Nanobody edits against ribosomal silencing factor RsfS

The target was RsfS from Chromobacterium violaceum: MEIQEISKLAIEALEDIKGKDIIELDTSKLTSLFQRMIVATGDSNRQVKALANSVQVKLKEAGVDIVGSEGHESGEWVLVDAGDVVVHVMLPAVRDYYDIEALWGGQKPSFAVGAAKPWSAV

The starting binder was a 119-residue nanobody: QWQLVESGGGLVQAGGSLRLSCTASGFRFSDYIMGWYRQTAGNEREWVAFIGFTGYTKYADSVKGRFTISRDNAKNTVYLQMNSLKPEDTAVYYCAAGDGPAPFRPKYWGQGTPVTVSS

Computed backbone of the complex, before any changes:
Amino acid sequence: MEIQEISKLAIEALEDIKGKDIIELDTSKLTSLFQRMIVATGDSNRQVKALANSVQVKLKEAGVDIVGSEGHESGEWVLVDAGDVVVHVMLPAVRDYYDIEALWGGQKPSFAVGAAKPWSAV
Amino acid sequence: QWQLVESGGGLVQAGGSLRLSCTASGFRFSDYIMGWYRQTAGNEREWVAFIGFTGYTKYADSVKGRFTISRDNAKNTVYLQMNSLKPEDTAVYYCAAGDGPAPFRPKYWGQGTPVTVSS
């Protein structure tokens, strides 16, 4: 299955359970470990768990192997690892605190203003 | 076999500075978000600083303005410059590499380097 199709199914699974602020990041130029990162918000621990479960079920039904999943116990931040596509589902406060999009090349926050210089690419 | 090796820890007077280094081998360093954690006796490791691919940095509130994280991918090395050290900064400092799936739940850990800040 093409990566774009896997991403589309994951996004549909999140939309099915009313996931919020769903974004897809192309990580292929930043790391070789995976190709796409999807980030979504659920309004409660229960909804976060349900969103993550919806992704796993929909991808498994389409024949996509789930490499692993983490965070089900608390439901504050659940990770679904589908190999080339990785899905993070978080509570709003968790998402704001970790700012995971900036770490993976999404919307960049202001940095280096009065702070240490950015690392050099070599 | 992967390895993360910290160095630069030691004993320093309050108000002093230390520079920690951590050199990686056995994995593709540029694929990972790098970070520093610290641990006092009887407590869980606490997050100190992260550095991402684009030079984005994030610091715990207790160290903002005093600590600076940086990385040199050509040398497979991440650094922590610690200035204006306080007795409260006394801990074992751990280098960590966060993989893509769980960048804030590190995959690889160093053995740690002790830092003692005396009054």

The site on the target comprised a loop from L30 to F34, a strand surface including E70, W77, L79, D81, V86 and H88, and a largely helical stretch from V94 to W104. Numbering is sequential along each chain and follows no antibody scheme. All structures and binding effects described here were computed, and none was measured. Each variant was made from the working design, meaning the best one up to that point.

D31N changed a CDR1 aspartate that lay against target T31, S32 and L33 and hydrogen-bonded to the first two. Predicted binding deteriorated relative to the starting design. The variant could not be placed on the target with confidence. Asparagine is close to aspartate in size, so the charge or the pattern of hydrogen-bond acceptors probably mattered.

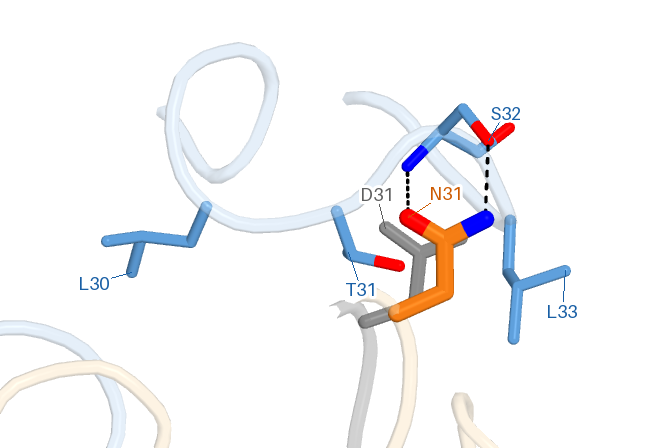
D31N beside target L30 to L33, with the old side chain in gray, the new one in orange and target residues in blue. Only one of the repeated predictions is pictured each time, with dashes for its possible hydrogen bonds; the text goes by what most predictions agree on, which may be fewer bonds.

R28L replaced a CDR1 arginine that only grazed target S32. The prediction flagged a loss of affinity. No reliable binding geometry emerged, and such a marginal original contact does not explain why.

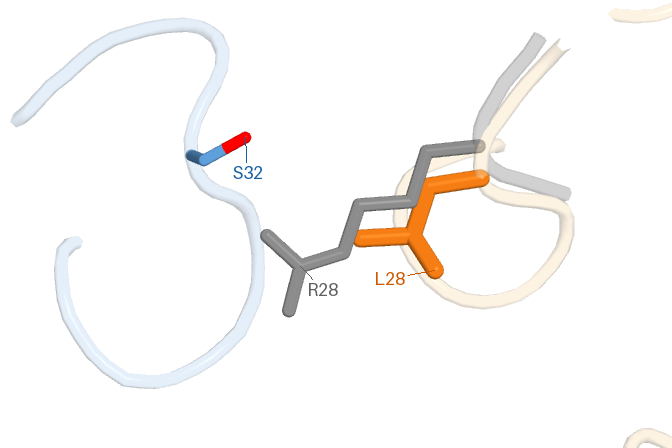
R28L with target S32.

Y56F removed the hydroxyl from a CDR2 tyrosine that hydrogen-bonded to target D99 and rested on target A102 and L103. The variant and the working design were predicted to bind about equally, so the edit was not kept. The ring retained its packing without the hydrogen bond, while the binder shifted and its own D99 reached target L33. The hydroxyl appeared dispensable.

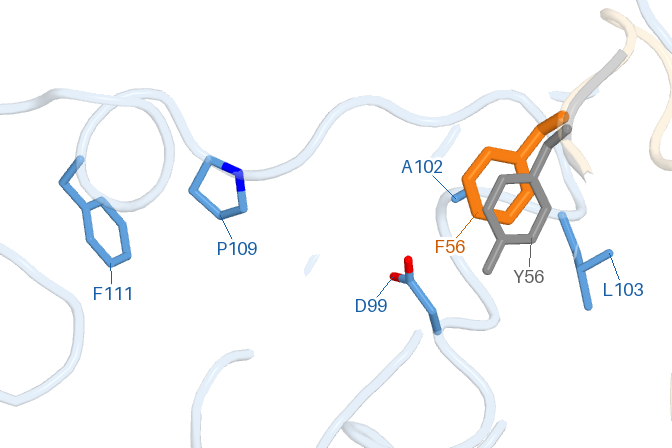
Y56F with target D99, A102, L103, P109 and F111.

I51H altered a CDR2 residue that had no stable contact with the target. Computed binding held steady, and the working design stayed as it was. Histidine made no lasting contact either, which may explain the tolerance. New contacts elsewhere, including a backbone hydrogen bond from binder F53 to target L103, brought no net benefit.

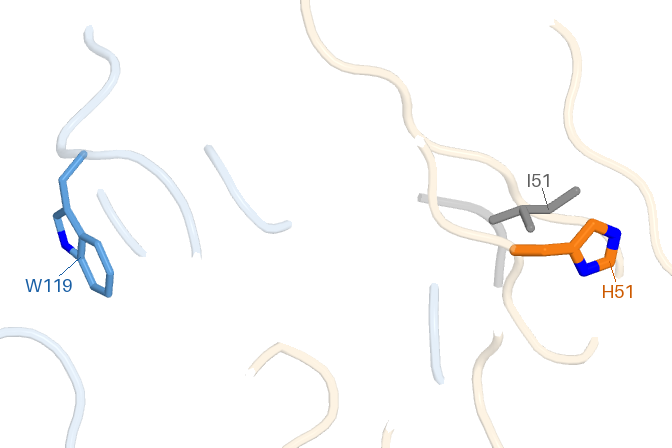
I51H with target W119.

Y32E put an acid in place of a CDR1 tyrosine that leaned on target L33. This edit came with a predicted drop in affinity. The modelled complex was too uncertain to show new contacts, but a carboxylate would plausibly be a poor substitute for an aromatic ring beside a leucine.

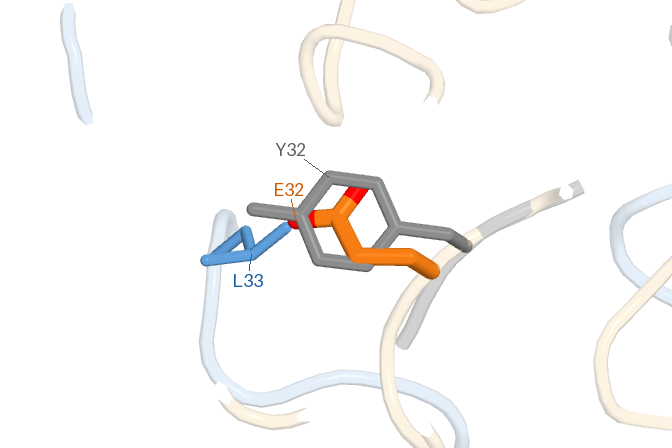
Y32E with target L33.

F53V shrank a CDR2 side chain that touched target L30, T31 and W104. The variant was predicted to bind tighter and became the working design. Valine stayed against target W104, and its backbone hydrogen-bonded to that of target L103. The smaller side chain may have fitted more comfortably here. The hydrogen bond alone seems an incomplete explanation, since it had also appeared with I51H.

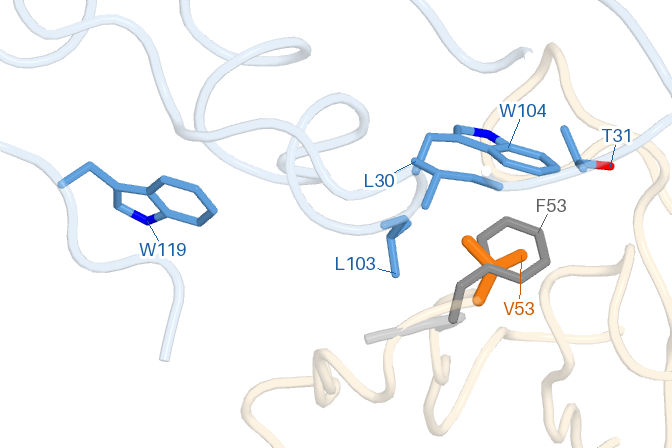
F53V with target L30, T31, L103, W104 and W119.

Y32M/K58M changed the CDR1 tyrosine beside target L33 and a CDR2 lysine that hydrogen-bonded to the backbone of target Y97. Modelled binding deteriorated against the working design. Binder M32 scarcely reached target L33, while binder M58 lay against target Y98, D99 and L103 without the hydrogen bond. Either loss could have been responsible.

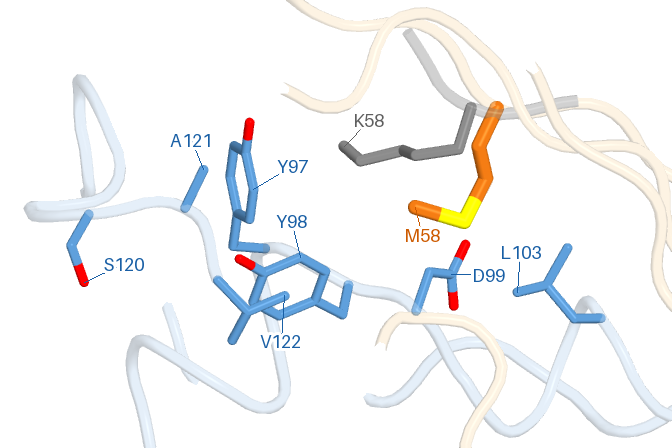
The K58M edit with nearby target residues, including Y97, Y98, D99 and L103.

G52A added a methyl group to a CDR2 position that just brushed target L103. The calculation indicated little change in affinity, and glycine was retained. Alanine settled against that leucine, but binder V53, Y56 and K58 lost their hydrogen bonds to the target. The gains and losses may have cancelled.

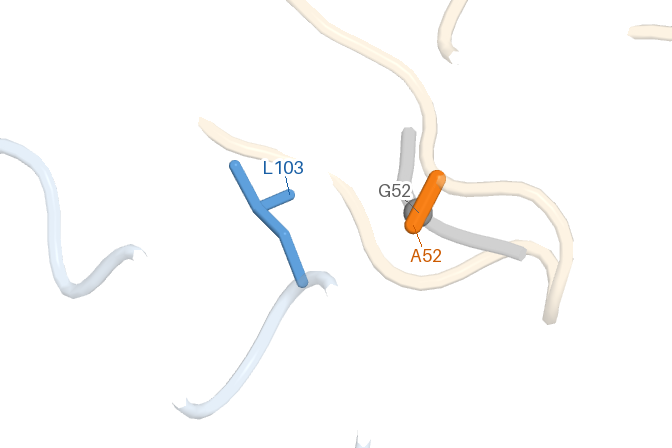
G52A with target L103.

D31I/Y56F replaced the aspartate that hydrogen-bonded to target T31 and S32, along with the tyrosine bonded to target D99. Compared with the working design, the variant was expected to bind more weakly. Binder I31 kept the backbone bond to target T31 but lost its hold on S32, and binder F56 kept only its packing. Because Y56F alone had been neutral, albeit in an earlier design, D31I was the likelier cause.

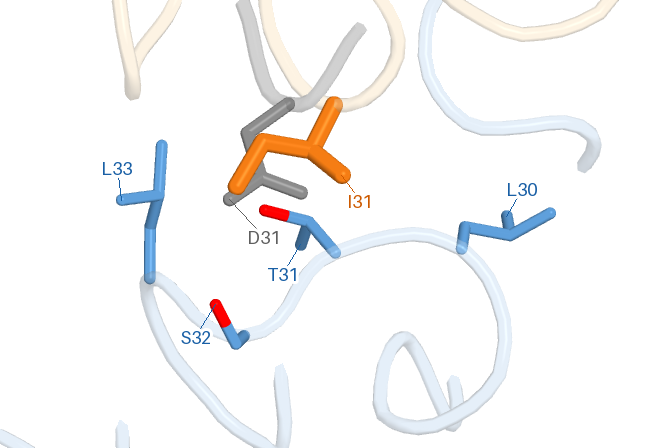
The D31I edit with target L30 to L33.

D99R/P101L changed CDR3, where binder D99 lightly touched target L33, F34 and W104, and binder P101 sat on target L79 and H88. Predicted binding stayed level, and the pair was not adopted. The binder moved, with its R99 touching target L33, forming a salt bridge to D81 and hydrogen-bonding to the G83 backbone. Binder L101 met target W77, I100 and L103 and made a backbone hydrogen bond to W119. The rearrangement seemed to trade one set of contacts for a comparable one.

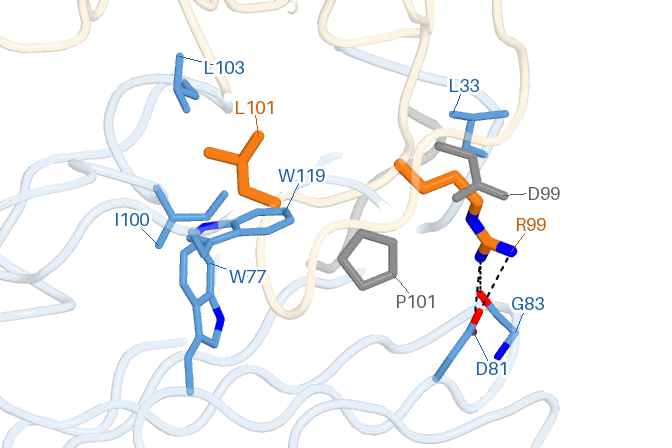
D99R/P101L, with the old binder laid onto the new pose, near target L33, W77, D81, G83, I100, L103 and W119.

P101L alone replaced the same proline on target L79 and H88. The prediction showed a large affinity gain, and the edit joined F53V in the working design. This time leucine lay against target F34 and V86, while binder V53 and T54 picked up target L30. The longer side chain probably filled this nonpolar patch well. The contrast with the paired edit suggested that D99R had cancelled the benefit, perhaps by shifting the binder so that the leucine landed elsewhere.

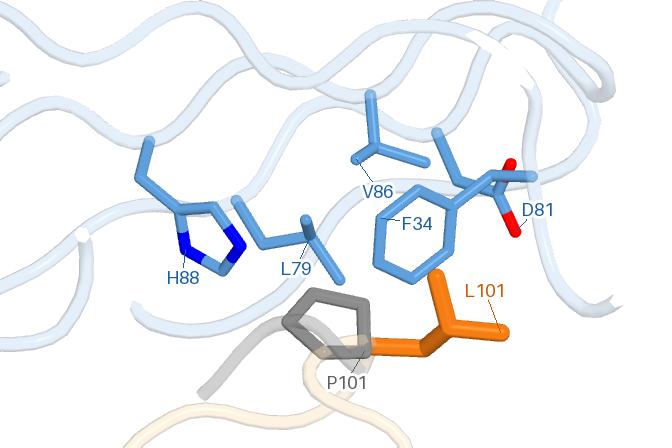
P101L with target F34, L79, D81, V86 and H88.

Y56L/L101K exchanged the CDR2 tyrosine on target D99, A102 and L103 and the CDR3 leucine on target F34 and V86. This variant bound tighter in the model, and both edits were carried forward. Binder L56 touched only target A102. Binder K101 preserved the contacts with target F34 and V86, reached D81 and hydrogen-bonded to the L33 backbone. Lysine may suit the spot because its hydrocarbon stem can cover nonpolar surface while its amine finds polar partners, but neither edit was tested alone.

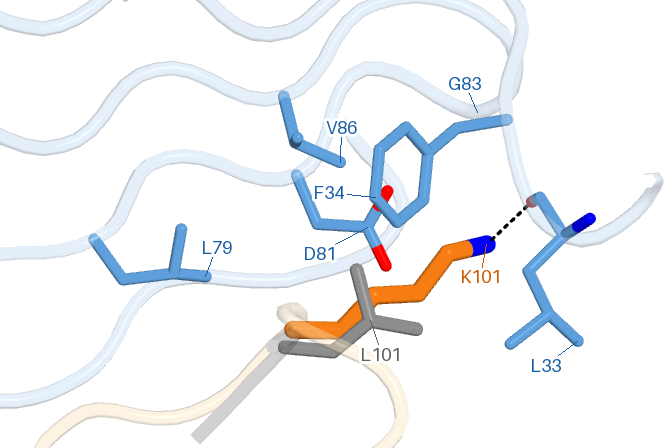
The L101K edit with target L33, F34, L79, D81, G83 and V86.

D31Y placed an aromatic ring where the aspartate met target T31, S32 and L33. Computed binding fell below that of the working design. Tyrosine touched the same residues and kept the backbone bond to target T31, but the hydrogen bonds to target S32 disappeared. As with isoleucine, packing apparently could not replace them.

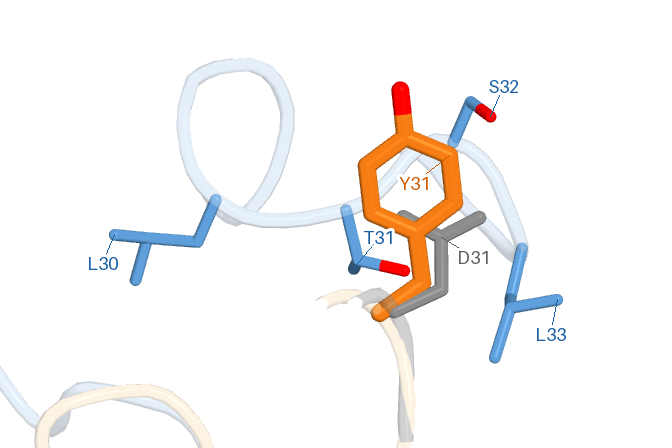
D31Y with target L30 to L33.

F104I replaced a CDR3 phenylalanine resting against target W77 and Y98. No clear affinity change was predicted, so phenylalanine stayed. Isoleucine reached the same partners, suggesting that nonpolar bulk mattered more here than aromatic character.

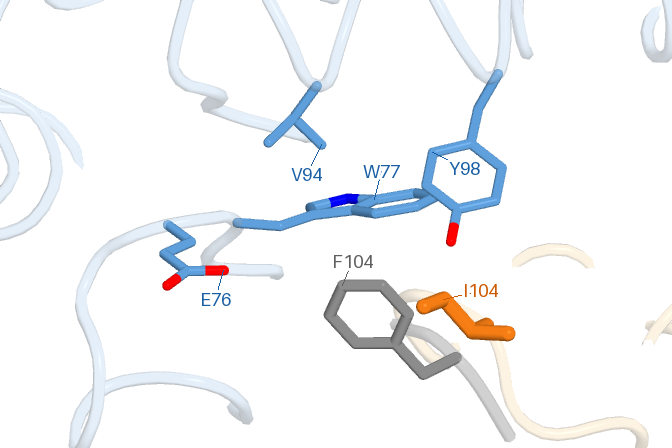
F104I with target E76, W77, V94 and Y98.

I33L/I51M changed a CDR1 isoleucine seated on target L103 and W104 and a CDR2 isoleucine that by then skimmed target L103. The variant was predicted to bind less tightly than the working design. Binder L33 kept the same partners, and binder M51 had no persistent contact. The contacts offer no clear explanation or way to separate the edits.

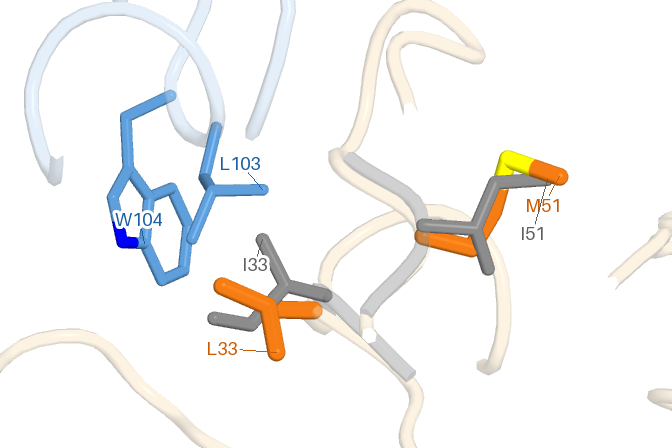
I33L/I51M with target L103 and W104.

T54L/P103K altered a CDR2 threonine next to target L30 and a CDR3 proline on target E70, W77 and L79. The calculation flagged an affinity loss. Binder L54 still touched target L30. Binder K103 gained hydrogen bonds to target E70 and W77 but left L79, and binder G100 lost its backbone bond to target H88. Removing the proline may have loosened CDR3, although T54L could also have contributed.

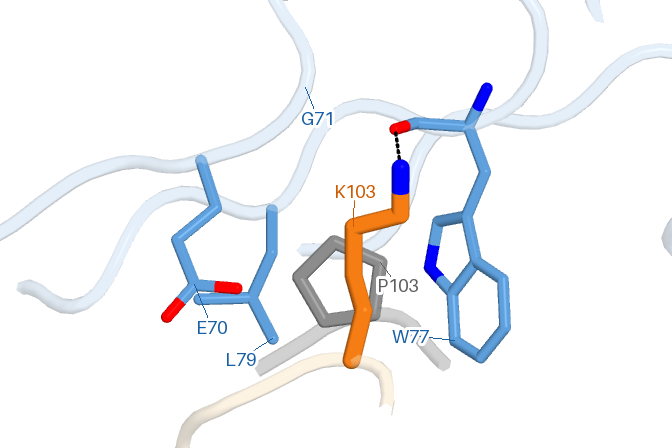
The P103K edit with target E70, G71, W77 and L79.

The best design overall carried F53V/Y56L/P101K and was predicted to bind far better than the start, with a confidently modelled interface: QWQLVESGGGLVQAGGSLRLSCTASGFRFSDYIMGWYRQTAGNEREWVAFIGVTGLTKYADSVKGRFTISRDNAKNTVYLQMNSLKPEDTAVYYCAAGDGKAPFRPKYWGQGTPVTVSS

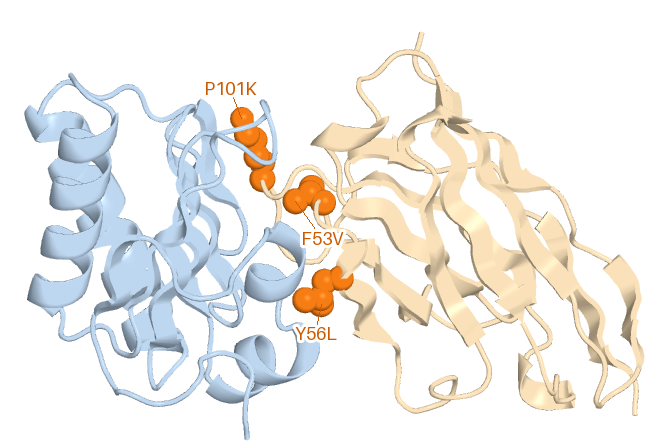
The final complex, with the target in pale blue, the binder in pale orange and the side chains changed by F53V/Y56L/P101K as orange spheres.

The predictions favored a binder that held the target loop with aspartate at position 31, hydrogen-bonded to target S32, and tyrosine at 32, against target L33. On the helical stretch they favored a compact valine at binder position 53, alongside binder I33 on target L103 and W104 and binder K58 at the target Y97 backbone. The largest gain came at binder position 101, from a leucine that reached target F34 and V86; lysine there, together with leucine at 56, did better still. Binder G100, P103 and R105 engaged the strands, with R105 forming a salt bridge to target E70, while binder positions 56 and 104 tolerated other nonpolar side chains.

The predictions argued against replacing binder D31, against R28L and Y32E, and against adding D99R to P101L. They also disfavored Y32M/K58M, I33L/I51M and T54L/P103K, though only as pairs. Extra contacts were not enough in themselves, particularly when they came at the cost of existing hydrogen bonds to the target's S32 loop.